# A nanobody against an Arm DNA-binding domain

How does a binder grip a surface where charged side chains, exposed backbone and hydrophobic patches lie side by side? Covering polar groups strips them of water, so they need suitable partners in return. That is the problem posed by this Arm DNA-binding domain-containing protein from Campylobacterales. Every structure and binding effect here, however plausible, is computed rather than measured.

Target: MARTIAPLTNIEIKSAKSKEKDYKLFDGGGLFILVVKSGGKRWRLKYRFNNKEKVLSIGTYPVLSLKDAREIRDNYKNLIAKGIDPIEQKK

Starting nanobody: QVQLQESGGGLVQAGGSLRLSCKASGITFSIARMTWYRQAPGKERELVALIYPDGSTYTVDSVKGRFTISRDNVQNTVYLEMNNLKPEDTAVYYCNAFDATSDSDYWGQGTQVTVSS

The predicted pose of the binder on its target:
């Protein structure tokens, strides 16, 4: 689905500050960064598989750059399109 | 305590081959996503290749067809087979392990690869 969400920028992610509650910044295609209240920024991929909505942990920022996270998202989406659930790690 | 130990780096002429190894201890290797990164002097670290617990792989376009990542879950080791090496492949190569259940990354100390023209 084409998303209306503006893609993230490196500056936007770098400058994001933790708040009293965890919050999300969305890049599109199911990719978002979770800014945790305790500090830290974590990459997540939201997807659907067999009519269930699932969220996969991809890694942490800045260990994974925005570019890296997008590449990993695209690879997972290819697996999902082939009927492979990334969480279940099967044939 | 988690340890990742890279080996196999060195000096090689352009067109040559090297095989990097990364032996992991202190993690549940069978569920870890393993990744090779590299960093050339004065440049940002970049992802090279990764391998998921199920053996599926991703390799960046700049090294696709030349580099192959593989894993041995019995030896708790990930490999990077590098063929047709070019001077632009010169970098410190780092092994990274990511455990999605703990949301944790672990790093090795790196191994130098130098490709002479």
């Amino acid at each position: 689905m084409a998303r209306t969400i503006a893609p993230l920028t490196n500056i936007e992610i770098k400058s994001a500050k933790s708040k009293e509650k965890d919050y999300k910044l969305f890049d599109g295609g199911g990719l978002f960064i979770l800014v945790v209240k305790s500090g830290g920024k974590r990459w997540r991929l939201k997807y659907r598989f067999n009519n269930k909505e699932k969220v996969l942990s991809i890694g942490t920022y800045p260990v994974l750059s925005l570019k890296d996270a997008r590449e990993i998202r695209d690879n997972y989406k290819n697996l999902i399109a082939k009927g492979i659930d990334p969480i279940e790690q099967k044939k | 305590q988690v340890q990742l130990q890279e080996s196999g780096g060195g000096l090689v002429q352009a067109g040559g081959s090297l095989r990097l190894s990364c032996k992991a201890s202190g993690i549940t290797f069978s569920i870890a996503r393993m990744t090779w990164y590299r960093q050339a002097p004065g440049k940002e670290r970049e992802l090279v290749a990764l391998i998921y617990p199920d053996g599926s792989t991703y390799t960046v376009d700049s090294v696709k067809g030349r580099f192959t990542i593989s894993r041995d879950n019995v030896q708790n080791t990930v490999y990077l087979e590098m063929n047709n090496l070019k001077p632009e492949d010169t970098a410190v190569y780092y092994c990274n392990a990511f455990d999605a259940t703990s949301d944790s990354d672990y790093w090795g100390q790196g191994t130098q690869v130098t490709v002479s023209s």

Numbering runs sequentially along each chain. Changes are always in the nanobody, and each mutant is compared with the baseline, the best design so far.

## CDR2 and the target's helices

What happens with Tyr52→His, Asp54→Tyr and Phe98→Leu? Tyr52 hydrogen-bonds to target Asn75 and rests on Tyr76, Asp54 meets target Gln89, and Phe98 covers the target strand from Ser57 to Gly59. The mutant is a far poorer predicted binder, with no reliable placement on the target. Shrinking two aromatic side chains may sacrifice too much packing.

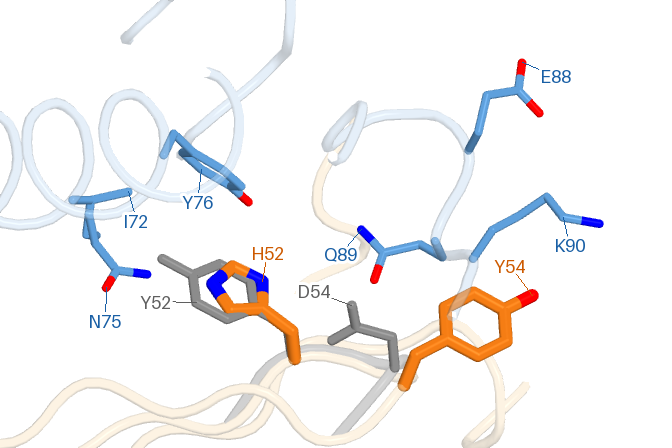
Tyr52→His and Asp54→Tyr overlaid on the baseline pose near target Asn75, Tyr76 and Gln89, with old side chains gray, new ones orange and target residues blue. These views use one predicted model apiece and draw its polar contacts as dashes; the discussion ignores those that don't recur across predictions.

How about Leu50→Gln, Pro53→Gln and Asp103→Glu? Leu50 lies against target Ile72, Pro53 grazes target Gln89, and Asp103 forms salt bridges with target Arg42 and Arg44. This mutant falls far behind in the prediction, and its position is uncertain. A polar group beside isoleucine, a loosened loop or a longer acid could each be responsible.

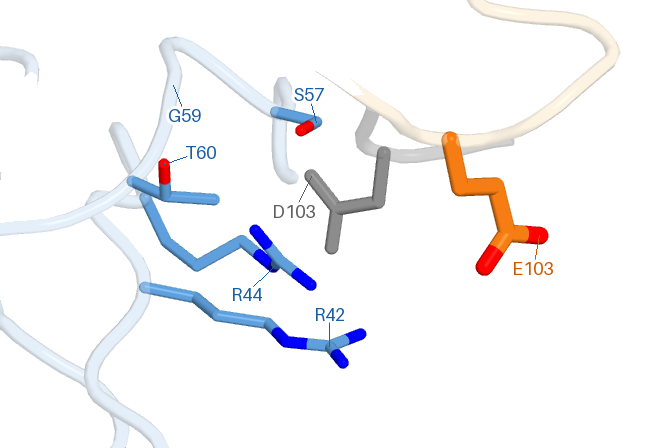
Asp103→Glu overlaid on the baseline pose beside target Arg42 and Arg44.

What follows from Asp54→Gly, Tyr58→Ile and Phe98→Tyr? Asp54 touches target Gln89, Tyr58 hydrogen-bonds to target Glu71 and leans on Asn75, and Phe98 covers the strand. The mutant outperforms in silico and becomes the baseline. Gly54 brushes target Lys90 and Lys91, the binder's new Ile58 sits against target Ile72 and Asn75, and Tyr98 still covers target Ile58 and Gly59. The binder's Tyr52 now hydrogen-bonds to target Tyr76. Pairing two isoleucines plausibly helps, though no change is tested alone.

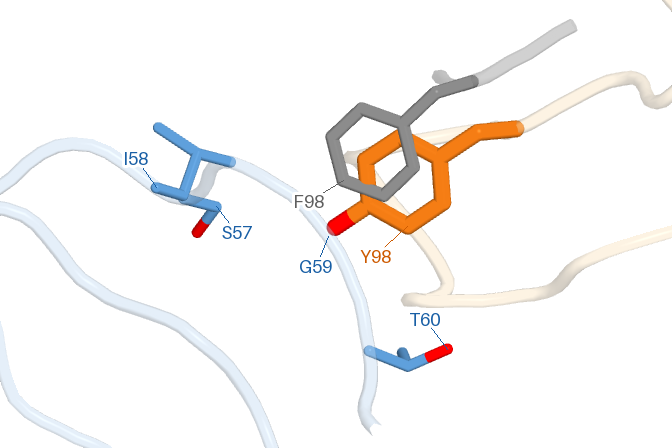
Phe98→Tyr beside target Ser57, Ile58 and Gly59.

## CDR1, CDR3 and the target's strands

Now what of Arg33→Asn, Gly54→Ser and Tyr98→Met? Arg33 hydrogen-bonds to the backbone of target Ile58, Gly54 skims the two target lysines, and Tyr98 lies on the strand. The mutant underperforms badly in silico, leaving no trustworthy pose. Asparagine may be too short to reach the backbone, and methionine offers no flat ring.

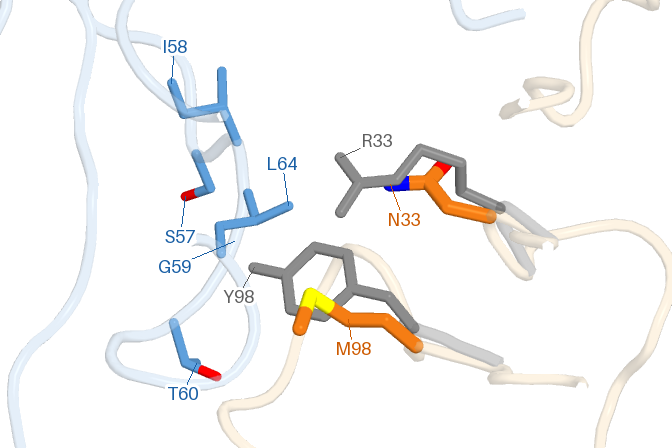
Tyr98→Met and Arg33→Asn overlaid on the baseline pose near target Ile58 and Gly59.

Where do Ala100→Leu and Asp105→Asn lead? Ala100 lightly touches target Ser57 and Lys90, while Asp105 hydrogen-bonds to target Thr60 and sits against Val63. The result is a poorer predicted binder. Leu100 packs against Lys90 and Asn105 keeps both of the aspartate's contacts, so the contacts do not explain the loss.

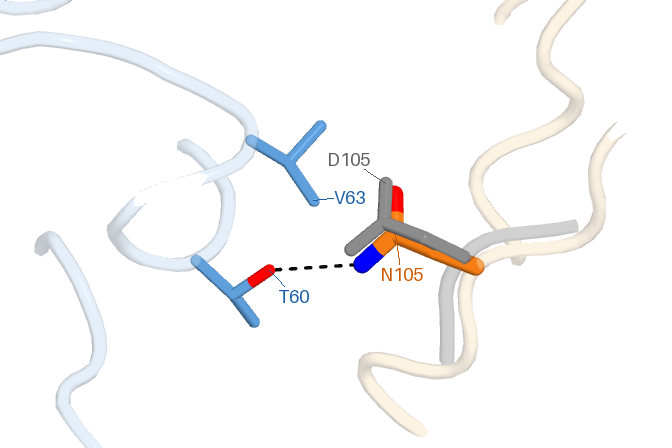
Asp105→Asn beside target Thr60 and Val63.

What about Arg33→Met, Tyr52→Ala and Pro53→Ala? Arg33 holds the target backbone, Tyr52 bonds to and rests on target Tyr76, and Pro53 grazes target Lys90. The mutant comes out far behind in the prediction, with no dependable pose. Methionine cannot donate arginine's hydrogen bond, and alanine probably leaves a gap beside Tyr76.

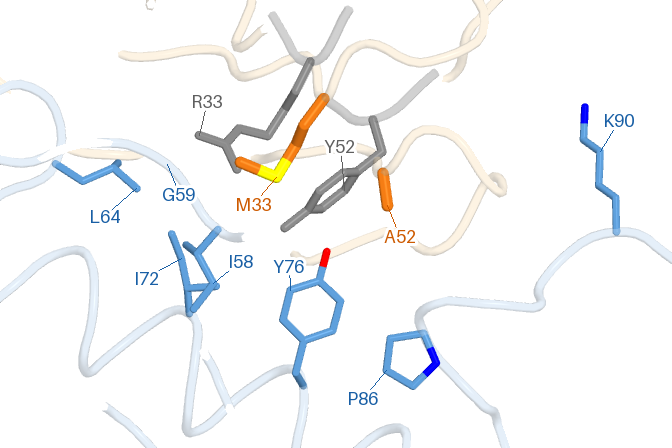
Arg33→Met and Tyr52→Ala near target Ile58 and Tyr76.

How do Tyr52→Phe, Asp103→Gln and Asp105→Asn fare together? The original residues hydrogen-bond to target Tyr76, pair with target Arg42 and Arg44, and hydrogen-bond to target Thr60, respectively. This is a much poorer predicted binder whose placement is unresolved. Neutral glutamine cannot form salt bridges, which makes it a natural suspect.

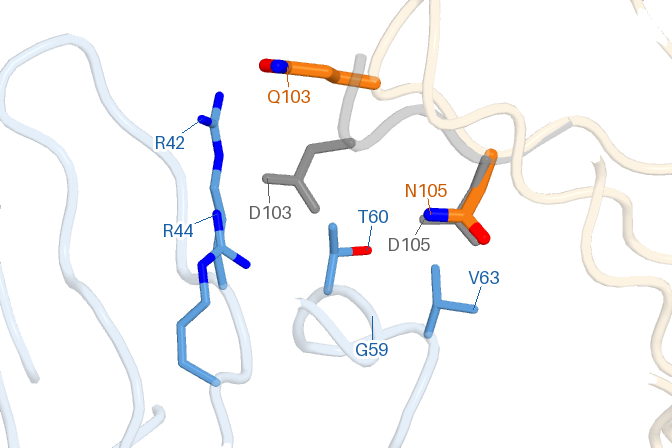
Asp103→Gln and Asp105→Asn overlaid on the baseline pose near target Arg42, Arg44 and Thr60.

And Tyr52→Arg, Ser56→Gly and Tyr98→Asp? Tyr52 meets target Tyr76, Ser56 hydrogen-bonds to target Gln89, and Tyr98 covers target Ile58 and Gly59. In silico the mutant underperforms by a wide margin and finds no convincing pose. Two rings give way to charges, which are likely costly to bury against uncharged partners.

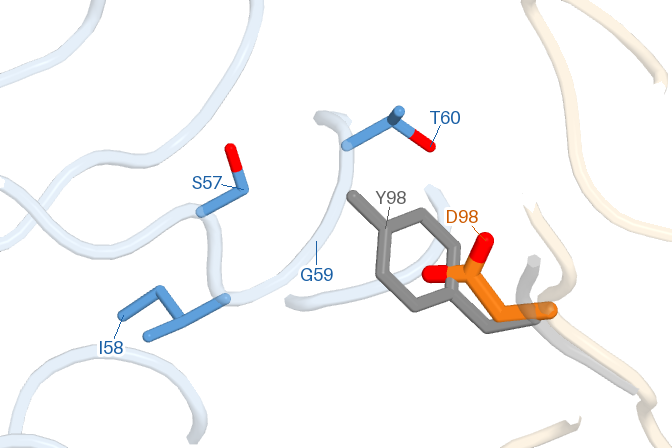
Tyr98→Asp overlaid on the baseline pose beside target Ile58 and Gly59.

What do Arg33→Lys, Tyr52→Leu and Asp105→Tyr do? The old side chains hydrogen-bond to the target's Ile58 backbone, Tyr76 and Thr60, in that order. The prediction puts this mutant far behind, with no clear binding position. Lysine keeps the charge and leucine is hydrophobic, but neither preserves the old shape, and tyrosine may crowd Thr60.

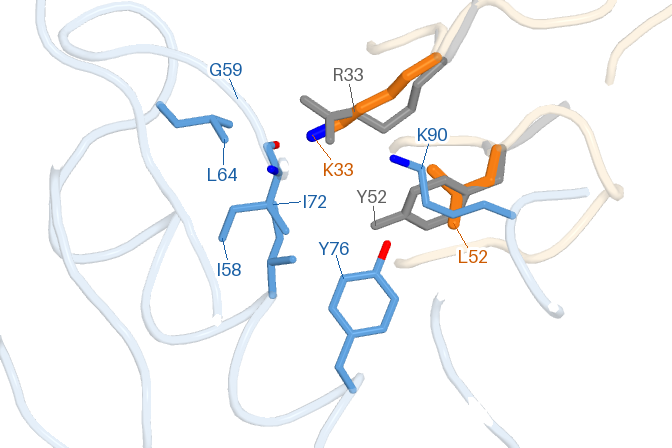
Tyr52→Leu and Arg33→Lys overlaid on the baseline pose near target Tyr76 and Ile58.

## Side chains facing helix and strand

What comes of Ile58→Val, Tyr98→Trp and Asp105→Asn? The binder's Ile58 touches target Ile72 and Asn75, Tyr98 covers the strand, and Asp105 meets target Thr60 and Val63. The mutant is a far poorer predicted binder and cannot be placed reliably. Valine may fall short of the helix, or tryptophan may be too broad for the strand.

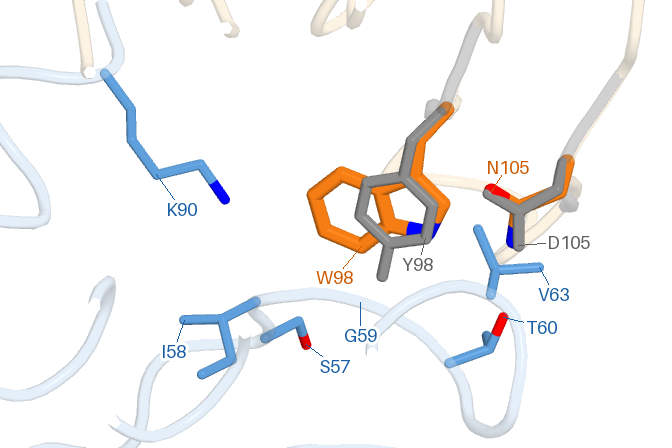
Tyr98→Trp and Asp105→Asn overlaid on the baseline pose near target Gly59, Thr60 and Val63.

Next, what about Tyr52→Met, Ile58→Asn and Asn96→Met? Tyr52 and the binder's Ile58 lie along the target helix bearing Ile72, Asn75 and Tyr76, while Asn96 just reaches target Val63. This mutant underperforms heavily in silico, its pose in doubt. Losing a ring and facing Ile72 with an amide could both weaken the helix contact.

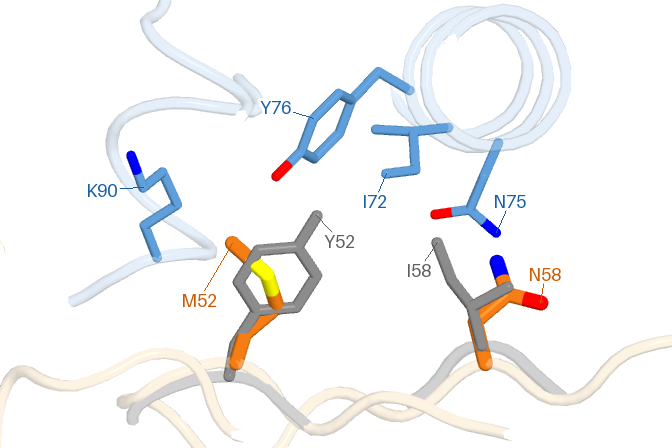
Tyr52→Met and Ile58→Asn overlaid on the baseline pose beside target Ile72, Asn75 and Tyr76.

How does the interface respond to Arg33→Thr, Ser56→Phe and Asp103→Trp? These positions supply the bond to the target backbone, the bond to target Gln89 and the salt bridges to the target arginines. The mutant lands far behind in the prediction, without a credible pose. None of the replacements seems able to reproduce the polar contact it displaces.

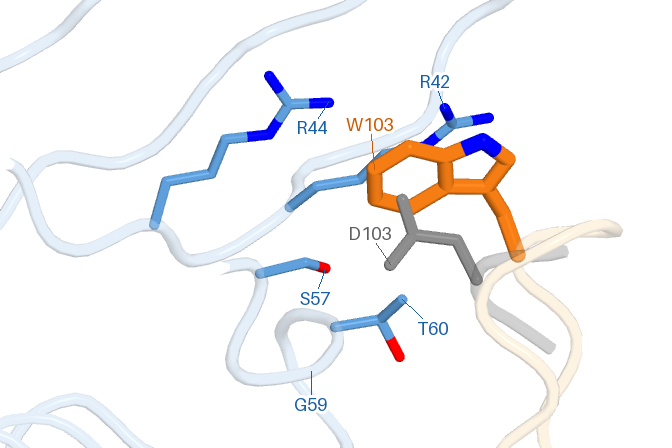
Asp103→Trp beside target Arg42 and Arg44.

What happens with just Tyr52→Phe and Asp105→Asn? Tyr52 hydrogen-bonds to and packs against target Tyr76, and Asp105 meets target Thr60 and Val63. The mutant is a far better predicted binder and becomes the baseline. Phe52 spreads across target Ile72, Asn75 and Tyr76, and Asn105 keeps its partners, although the binder's Ser56 loses its bond to target Gln89. Without its hydroxyl, the ring may settle more easily against the helix, though Asn105 could also contribute.

Recall that these same two changes fare far worse when joined by Asp103→Gln. That comparison isolates the damage to position 103, presumably through the lost salt bridges.

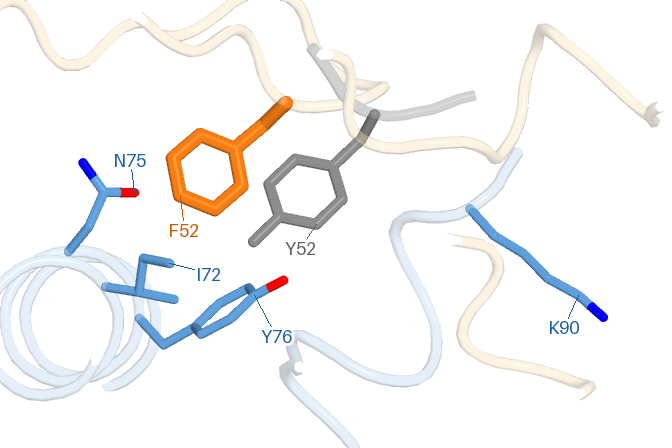
Tyr52→Phe beside target Ile72, Asn75 and Tyr76.

## The interface rim and the arginine pair

What should we expect from Ser56→Thr, Ala100→Leu and Asp103→Glu? Ser56 now grazes target Asn75, Ala100 grazes target Ser57, and Asp103 pairs with both target arginines. The mutant underperforms severely in silico, and no pose is well supported. Glutamate keeps the charge, but its extra carbon may misplace the carboxylate.

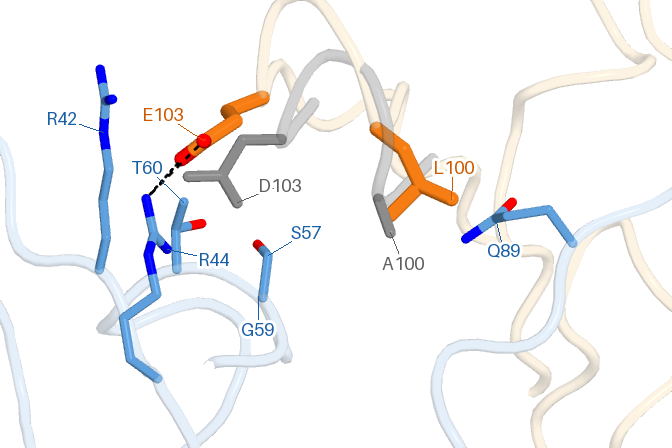
Asp103→Glu and Ala100→Leu near target Arg42, Arg44 and Ser57.

And if the set is Arg33→Ile, Ser56→Thr and Asp103→Glu? Arg33 bonds to the target's Ile58 backbone, Ser56 skims target Asn75, and Asp103 holds the arginine pair. This is a much poorer predicted binder, with an undetermined pose. Isoleucine cannot supply the side-chain hydrogen bond, which may compound a misfit at 103.

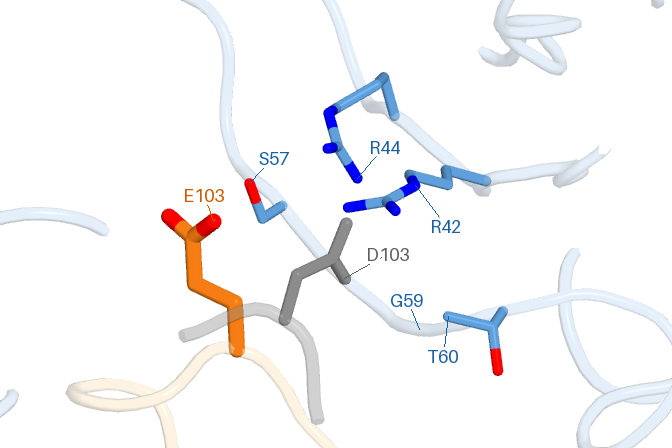
Asp103→Glu overlaid on the baseline pose near target Arg42, Arg44 and Ser57.

What of Arg33→Ile, Ala100→Leu and Asp103→Glu? The old partners are the target's Ile58 backbone, Ser57 (faintly) and the two arginines. The mutant trails far behind in the prediction and lacks a reliable pose. All three of these related mutants share Glu103, which points toward it without proving the case.

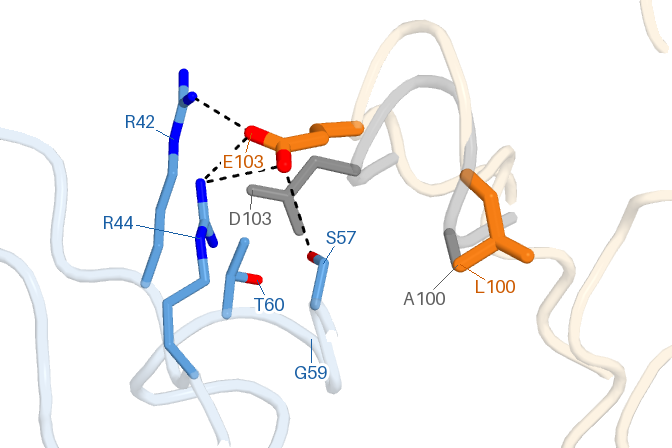
Asp103→Glu and Ala100→Leu beside target Arg42, Arg44 and Ser57.

How do Ile31→Glu, Ser56→Thr and Ala100→Leu behave? Ile31 rests on target Lys90, while Ser56 and Ala100 only brush target Asn75 and Ser57. The mutant comes out ahead in the prediction and becomes the baseline. The pose shifts: Thr56 hydrogen-bonds to and packs against target Gln89, Leu100 touches the target only lightly, and Glu31 has no lasting partner. The binder's Arg33 gains a bond to target Tyr76, and its framework reaches target Lys67 while giving up some contacts with Val63 and Asp68.

The gain may come from Thr56 or from the wider rearrangement. Since Thr56 and Leu100 are tolerated here, Glu103 looks likelier still to explain the earlier loss with that pair.

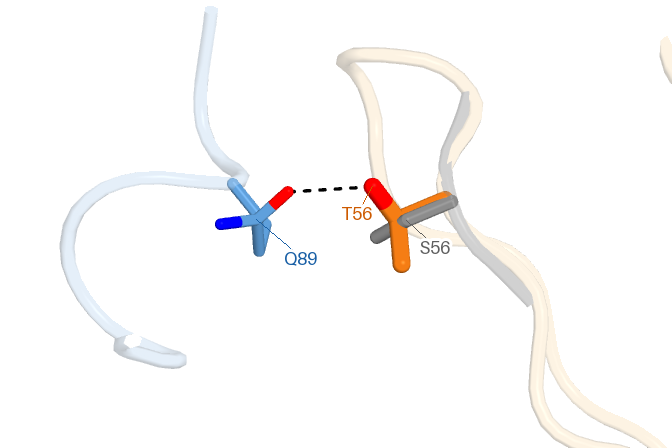
Ser56→Thr beside target Gln89, with the old binder overlaid on the new pose.

What happens with Thr56→Gln and Asn96→Trp? Thr56 bonds to target Gln89, and Asn96 grazes target Val63 and Leu64. The mutant is a far poorer predicted binder, with no secure placement. Both replacements are larger, so either may crowd the interface.

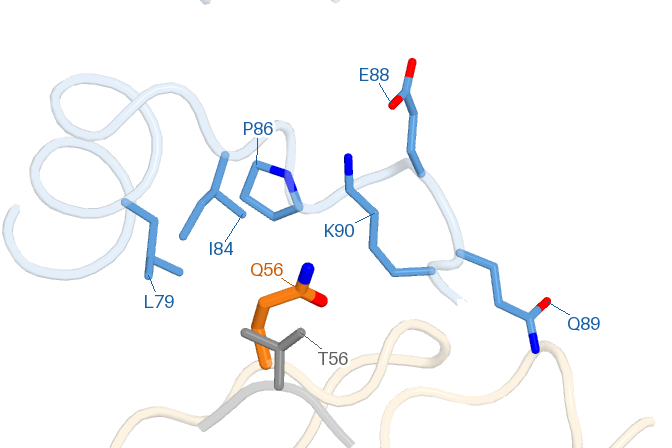
Thr56→Gln near target Leu79, Pro86 and Gln89.

## The whole interface

The best design carries Ile31→Glu, Tyr52→Phe, Asp54→Gly, Ser56→Thr, Tyr58→Ile, Phe98→Tyr, Ala100→Leu and Asp105→Asn. It is a far better predicted binder than the start, with a confidently modelled interface.

Final nanobody: QVQLQESGGGLVQAGGSLRLSCKASGITFSEARMTWYRQAPGKERELVALIFPGGTTITVDSVKGRFTISRDNVQNTVYLEMNNLKPEDTAVYYCNAYDLTSDSNYWGQGTQVTVSS

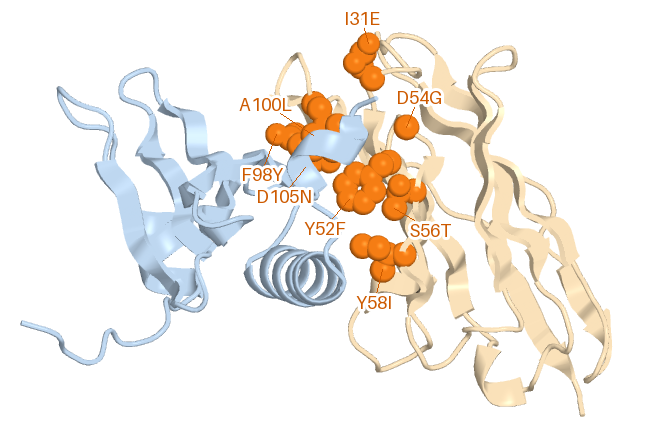
The final complex, with the target pale blue, the binder pale orange and side chains that differ from the start as orange spheres.

So what does this target want? The predictions favor aspartate at binder position 103, facing target Arg42 and Arg44. They favor keeping the binder's Arg33, which reaches the target's Ile58 backbone and Tyr76, although it is never changed alone. The strand appears to suit tyrosine or phenylalanine at binder position 98, with Asn105 and Trp107 meeting target Thr60 and Val63 nearby.

Along the helices, the predictions favor hydrophobic side chains, the binder's Phe52 and Ile58, against target Tyr76 and Leu79. Target Gln89 is met by compact binder residues: Gly54 through its backbone and Thr56 through a hydrogen bond and packing.

The best-supported thing to avoid is neutralizing Asp103, followed by lengthening it. Mutants that replace Arg33, lose the six-membered ring at 52 or 98, or put a large residue at 56 also fare poorly in the predictions, though always alongside other changes.